# Side-chain requirements of a nanobody against a bacterial hexapeptide-repeat transferase

A surface that mixes aliphatic side chains, exposed backbone and charges of both signs poses a chemical problem: a binder must cover the nonpolar parts while compensating the polar groups it strips of water. The target here, a bacterial phosphonate metabolism protein of the transferase hexapeptide repeat family, presents such a surface to a nanobody (VHH). All structures and binding effects described are computed and would need confirmation by experiment.

Target sequence: MPKVNLGPEPLVEANVLLRNAVLGAYTHIQAHSVLHEVVLGDYSYCAGYNQIDYAAIGKFCSIASFVRINPGNHPTYTRVAQHHFTYRSSDYGMGEDDKAFFDWRRSRPVTIGNDVWIGHNASILPGVIVGNGAVIGTGAVVTRDVAPYSIVAGVPAGKIGMRFPEGLIERIEASRWWDWDYDTLKERLPDFRDLDTFIYKYL

Starting nanobody: QLQLVESGGGLVQAGGSLRLSCTASGSARRMGWFRQGPGKEREFVASISVSLGITYYVDSVKGRFTISRDNAKNTLYLQMNSLKSEDTAVYYCAAETEENRDEYIHWGKGTRVTVSS

Folding the sequences together gives this model.
């Protein structure tokens, strides 16, 4: 992606469809992405061709291209027919849509913490909770909650590692560096570029 | 067995405020508030992820309602401000536990909120 100028107002590229989305400062939504009933925290970005529904996403998240978050569940266990004619009934001329069904879907949002990296072509299934600092590998299908600072990959995604030892994770969490204001982040930028420097100065 | 007990409902004038509480007997991964108005189906209002504290609201209550949780007391709250007659309903606390389905399977008995004009 060429250089862009990010600021307090979100940068939304061409052919992005936003329906009832709340975007934070310094956010960037690249072309051809669809965000429906999504809250995206400050500094988070998504590359192109994403589809995200019913999600709350924290700060400093890196979302690659072709990511699917919260694909619609079907009423597989609760209705004889799992087909959408029972809840998008107006499209078939059979009556009003089932508002309660869509309320059920939105009642189980995907919630994603801060500083999460979601790799290209990953899918995060409905209701999943992804902890701060987690990494979701390219092509992963995430079916269960992801622990903070863990690295998951595969189909279904499984844990393959951790970013840091548990003791360091606790110190990073306590720092709440994602809540630092813009001027503090700018001032401390060189310290973010070296783990040992950051640990020494702030942890 | 996870038990949920709501309180704080009552009669209030439009424009007024109420705070609902829900005490849980055990652990949940997500808690939420639902409501059922007269002659209507139950509808989702707001949820909070227990581990992250991340909240999610339906549009009709954004800016007016605040969901929060006290970890030490294992208590869920719903602060309802700028109440409207359309907010009249029985409000239910619900919880999703760590295992299982993608469903809220634990429910309180509800607490009634009546908003008069």
């Amino acid at each position: 992606m060429p250089k862009v100028n990010l600021g307090p107002e979100p940068l939304v590229e061409a052919n992005v469809l936003l329906r009832n989305a709340v975007l934070g400062a310094y956010t960037h939504i690249q072309a051809h992405s669809v965000l429906h009933e999504v809250v995206l925290g400050d500094y988070s970005y998504c590359a192109g061709y994403n589809q995200i529904d019913y999600a709350a996403i924290g700060k400093f998240c890196s979302i690659a291209s072709f990511v699917r978050i919260n694909p619609g569940n079907h009423p597989t266990y609760t209705r004889v027919a799992q087909h959408h004619f029972t809840y998008r009934s107006s499209d078939y001329g059979m009556g009003e849509d089932d508002k309660a069904f869509f309320d059920w879907r939105r009642s189980r949002p995907v919630t994603i913490g801060n500083d999460v990296w979601i790799g290209h072509n990953a899918s995060i299934l409905p209701g999943v909770i992804v902890g701060n600092g987690a990494v979701i590998g390219t092509g992963a299908v995430v079916t269960r909650d992801v622990a903070p600072y863990s690295i998951v990959a595969g189909v279904p995604a499984g844990k393959i590692g951790m970013r840091f030892p548990e003791g360091l994770i606790e110190r990073i969490e306590a720092s709440r560096w994602w809540d630092w204001d813009y001027d503090t982040l700018k001032e401390r930028l060189p310290d973010f570029r070296d783990l040992d420097t950051f640990i020494y100065k702030y942890l | 067995q996870l038990q949920l007990v709501e309180s704080g409902g009552g009669l209030v004038q439009a424009g007024g405020s109420l705070r609902l509480s829900c005490t849980a007997s055990g652990s949940a991964r997500r808690m939420g508030w639902f409501r059922q108005g007269p002659g209507k189906e139950r509808e989702f209002v707001a949820s909070i992820s227990v581990s992250l504290g991340i909240t999610y609201y339906v549009d009709s209550v954004k800016g007016r309602f605040t969901i929060s949780r006290d970890n030490a007391k294992n208590t869920l709250y719903l602060q309802m401000n700028s109440l409207k007659s359309e907010d009249t309903a029985v409000y239910y606390c619900a919880a999703e536990t760590e295992e299982n389905r993608d469903e809220y399977i634990h429910w309180g008995k509800g607490t009634r909120v009546t908003v008069s004009s």

Numbering is sequential along each chain and follows no antibody scheme. Each mutant is built from and compared with the incumbent, the best design so far, and its replacements are kept only if it ranks higher.

## The strand face and neighbouring loops

I54M replaces binder Ile54, which rests against target Thr111. The change is predicted to favor complex formation, and the mutant becomes the incumbent. Met54 keeps that contact and also reaches target Ala56 and Ile57, probably because a longer, unbranched side chain can follow more of the strand surface.

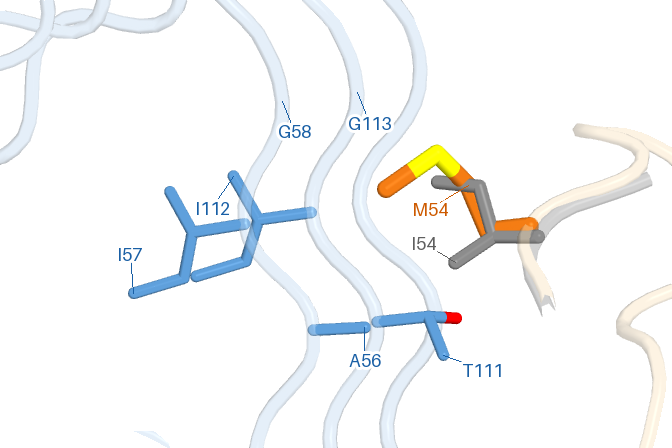
I54M near target Ala56, Ile57 and Thr111, with the old side chain gray, the new one orange and target residues blue. Only one of the repeated predictions is pictured each time, with dashes for its possible hydrogen bonds; the discussion ignores those that don't recur across predictions.

R101Y replaces binder Arg101, which forms a salt bridge with target Asp145, lies against Arg144 despite their like charges, and hydrogen-bonds through its backbone to Arg108. The substitution greatly reduces predicted affinity and is dropped. No reliable pose emerges, so new contacts cannot be assigned. A rigid, neutral ring may be a poor substitute for a flexible cation among these charged loops.

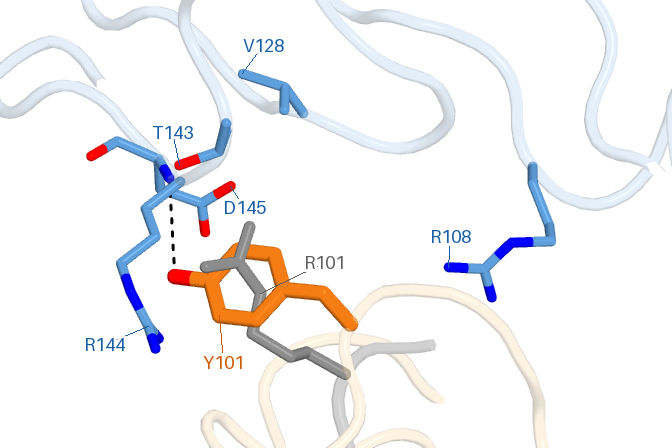
R101Y with target Arg108, Arg144 and Asp145.

R30T and D102Q are made together. Binder Arg30 hydrogen-bonds to the backbone of target Pro109 and Gly127, while binder Asp102 holds target Arg108 by a salt bridge and a backbone hydrogen bond. Against the target, this mutant is predicted to perform far worse than the incumbent, and its placement is uncertain. Threonine is probably too short to reach arginine's partners, although the two effects cannot be separated.

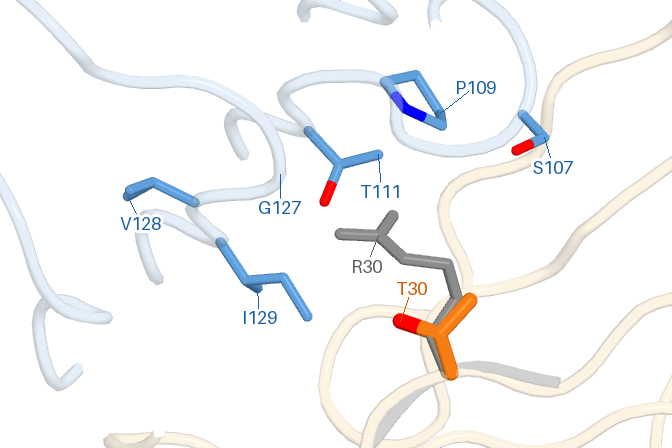
R30T, overlaid on the earlier design's pose, near target Pro109, Gly127 and Ile129.

M54I with D102N alters the binder methionine touching target Ala56, Ile57 and Thr111, and the aspartate paired with target Arg108. With both replacements, the modelled complex seems about as tightly bound, and the incumbent stays. Ile54 touches only Thr111, and Asn102 keeps the backbone hydrogen bond without the salt bridge. Binder Glu96 also loses its salt bridge to Arg108, and binder Leu52 leaves target Thr111 and Gly113. The charge at position 102 appears dispensable here, but the contacts do not explain why these losses are tolerated.

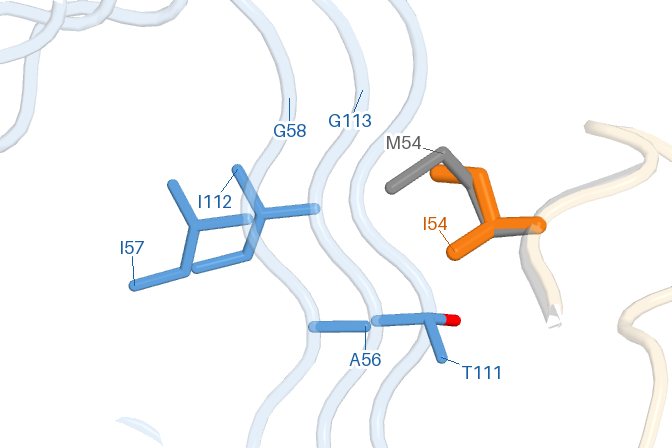
M54I beside target Ala56, Ile57 and Thr111.

T55A and E98P change binder Thr55, which only grazes target Ala56, and binder Glu98, which sits near the like-charged target Asp145. Where both are made, predicted affinity climbs, and the pair is carried forward. Ala55 remains marginal, Pro98 makes no lasting contact, and binder Arg29 now leans on target Ile129. Reduced repulsion or an altered loop shape might contribute, but neither replacement can be credited alone.

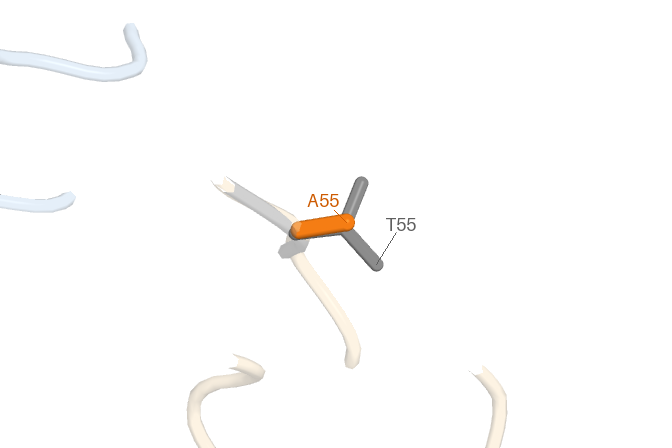
T55A, with no target residue near enough to be drawn.

R29H is combined with Y104H. Binder Arg29 pairs with target Asp145, hydrogen-bonds to the Gly127 backbone and touches Ile129. Binder Tyr104 covers target Ser107 and Arg108 and hydrogen-bonds to the Ser107 backbone. The combination is expected to strongly disfavor complex formation and is not kept. No dependable arrangement is obtained. Histidine, shorter than either residue and mostly neutral, may fail to reach one or both sets of partners.

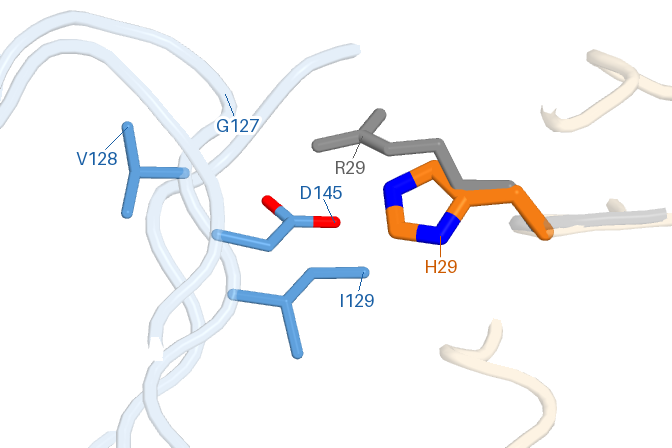
R29H, overlaid on the earlier design's pose, with target Gly127, Ile129 and Asp145.

## The surface around target Gly127 and Ile129

L52Y replaces binder Leu52, which nestles against target Thr111, Ile112, Gly113, Ile129 and Gly131. The substitution sharply reduces computed affinity, leaving the incumbent in place. Tyr52 retains Ile129 and Gly131 but trades the other contacts for target Asn132 and Pro148. Among several nearby shifts, binder Ser49 loses target Ile129, and binder Met54 exchanges target Ile112 for Thr111. The aromatic ring is probably too bulky to sit where leucine does without disturbing its neighbours.

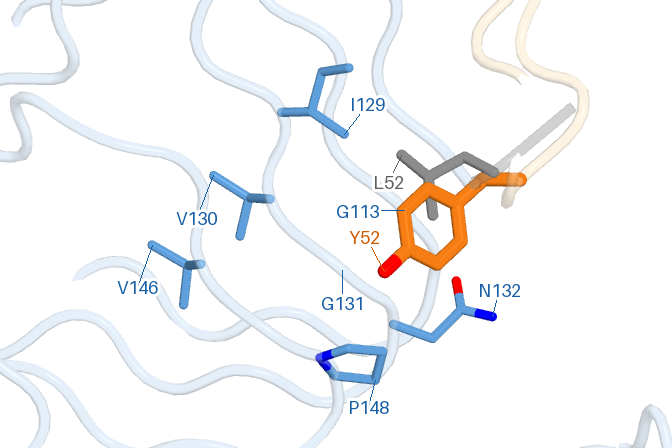
L52Y among target Ile129, Gly131, Asn132 and Pro148.

R30D reverses the charge of binder Arg30, the hydrogen-bond partner of the target backbone at Pro109 and Gly127. In the prediction, this mutant performs far worse than the incumbent and cannot be placed with confidence. This single replacement isolates position 30. Backbone carbonyls need a donor, which a short, anionic aspartate cannot supply, and this probably underlies the loss.

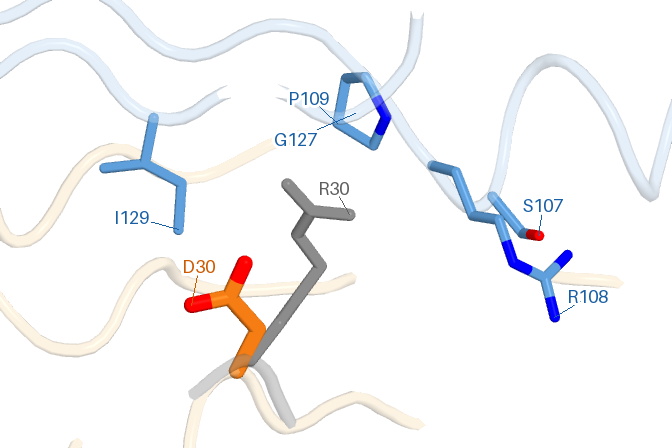
R30D, overlaid on the earlier design's pose, near target Arg108, Pro109 and Gly127.

L52Y is next paired with Y56F. Binder Leu52 occupies its strand patch, while binder Tyr56 hydrogen-bonds to the backbone of target Glu37 and contacts target Tyr54, Ala55 and Pro109. With this pair, the modelled complex seems much more loosely bound, and neither change is kept. Tyr52 again shifts toward target Asn132, now hydrogen-bonding to its backbone. Phe56 touches target Glu37, Tyr54, Arg106 and Pro109 but lacks the hydrogen bond. Since L52Y alone is so costly, the value of the Tyr56 hydroxyl remains unresolved.

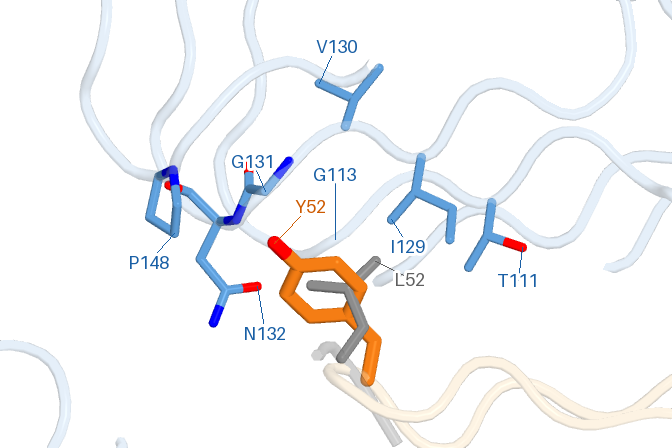
L52Y with target Thr111, Ile129, Gly131 and Asn132.

R29Y exchanges the binder arginine that engages target Asp145, Ile129 and the Gly127 backbone. Where it is made, predicted affinity falls steeply, so Arg29 stays. The mutant yields no trustworthy pose. Tyrosine, like the histidine tried earlier, presumably cannot reproduce arginine's combination of reach and positive charge.

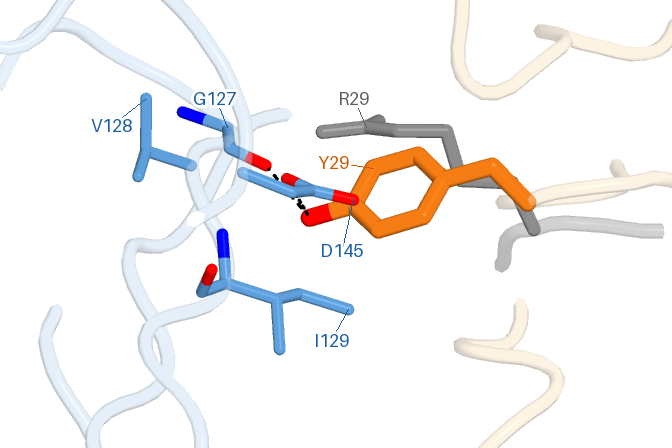
R29Y beside target Gly127, Ile129 and Asp145.

S49T and L52F enlarge binder Ser49, which touches target Ile129, and binder Leu52 on the adjoining strand patch. Together they are predicted to strongly disfavor complex formation and are discarded. Thr49 adds target Thr111, and Phe52 keeps all of leucine's partners while adding target Val130. Binder Met54, however, loses target Ile57 and Ile112. A longer contact list thus need not mean a better fit. Crowding by the ring would agree with the Tyr52 mutants, though Thr49 may share responsibility.

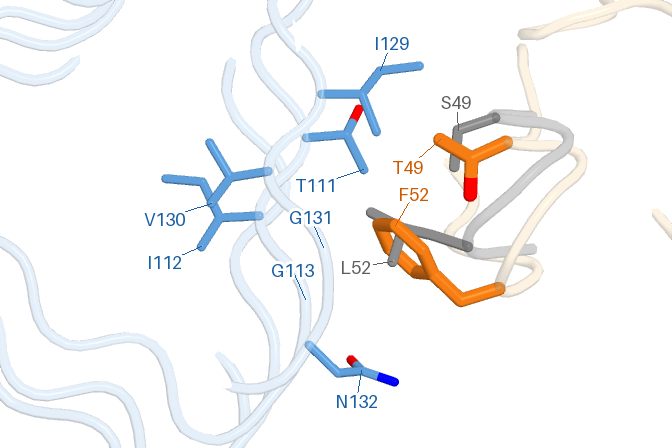
L52F and S49T against target Thr111, Ile112, Ile129 and Val130.

## The target helix and its flanking loops

P98E and E103D change binder Pro98 and Glu103, neither of which touches the target consistently. This mutant is predicted to perform better than the incumbent and succeeds it. Binder Asp103 hydrogen-bonds to target Trp104, and binder Arg101 gains a backbone hydrogen bond to target Arg108. The restored Glu98 again lies near target Asp145, so that repulsion appears tolerable. The shorter acid at position 103 may be better placed to meet the indole NH, but its contribution is not isolated.

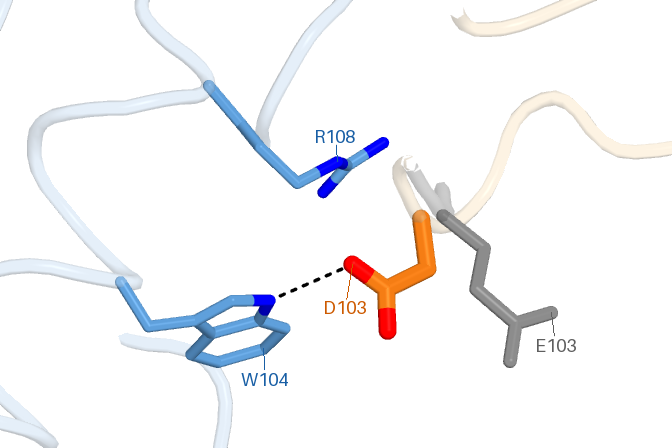
E103D with target Trp104 and Arg108.

Y56A and D103T replace binder Tyr56, which spans target Tyr54, Ala55, Arg106, Pro109 and the Glu37 backbone, and the binder aspartate bonded to target Trp104. With these replacements, the modelled complex seems more loosely bound, and the incumbent stands. Ala56 reaches only Pro109, while Thr103 touches Trp104 without a hydrogen bond. Lost aromatic packing, lost polar bonds or both could account for the decline.

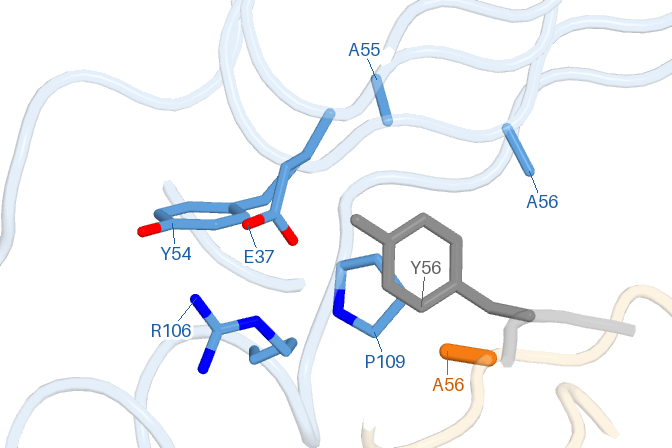
Y56A among target Glu37, Tyr54, Arg106 and Pro109.

Y56N and R101G remove the same binder tyrosine along with the side chain of binder Arg101, a residue that lies on target Arg144 and bonds through its backbone to target Arg108. Where both are made, computed affinity drops sharply, and neither is retained. No binding geometry can be assigned reliably. Loss of the ring and a more flexible loop at Gly101 may both matter.

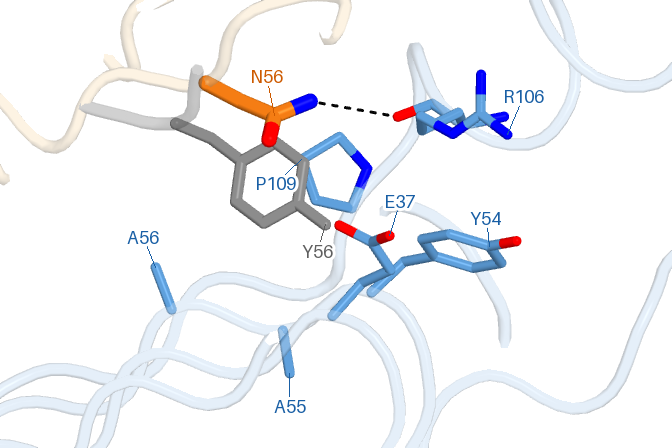
Y56N near target Glu37, Tyr54, Ala55 and Pro109.

R30S and D103S shorten binder Arg30, which lies along target Arg108 and bonds to the Pro109 and Gly127 backbone, and binder Asp103, the partner of target Trp104. The pair is expected to strongly disfavor complex formation and is set aside. The pose is again uncertain. Serine's limited reach at position 30 would fit the threonine and aspartate results, although the change at position 103 may add to the loss.

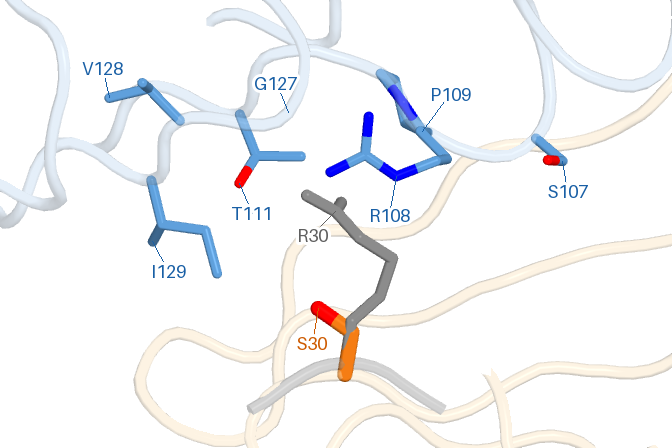
R30S, overlaid on the earlier design's pose, with target Arg108, Pro109 and Gly127.

## The assembled interface

The best design carries I54M, T55A and E103D, and is predicted to bind far better than the starting nanobody.

Final sequence: QLQLVESGGGLVQAGGSLRLSCTASGSARRMGWFRQGPGKEREFVASISVSLGMAYYVDSVKGRFTISRDNAKNTLYLQMNSLKSEDTAVYYCAAETEENRDDYIHWGKGTRVTVSS

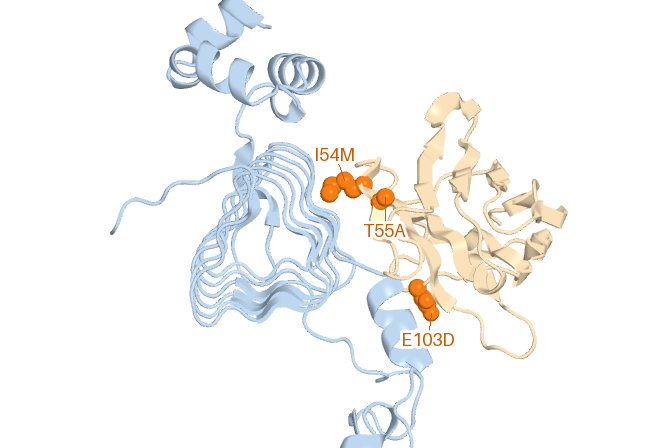
The whole final complex, with the target pale blue, the binder pale orange and side chains that differ from the start as orange spheres.

The predictions favor arginine at binder positions 29, 30 and 101, where it engages target Asp145, the backbone of Pro109 and Gly127, and the loop residues Arg108 and Arg144. On the strand face, they favor leucine at binder position 52 and a flexible methionine at 54, alongside the small Ser49. Evidence from paired replacements also supports tyrosines at binder positions 56 and 104, which combine packing with hydrogen bonds to the target backbone, and aspartate at 103 facing target Trp104. The charges at binder positions 98 and 102 appear more negotiable. The predictions weigh most heavily against an aromatic ring at position 52 and against short, acidic or aromatic substitutes for the interface arginines.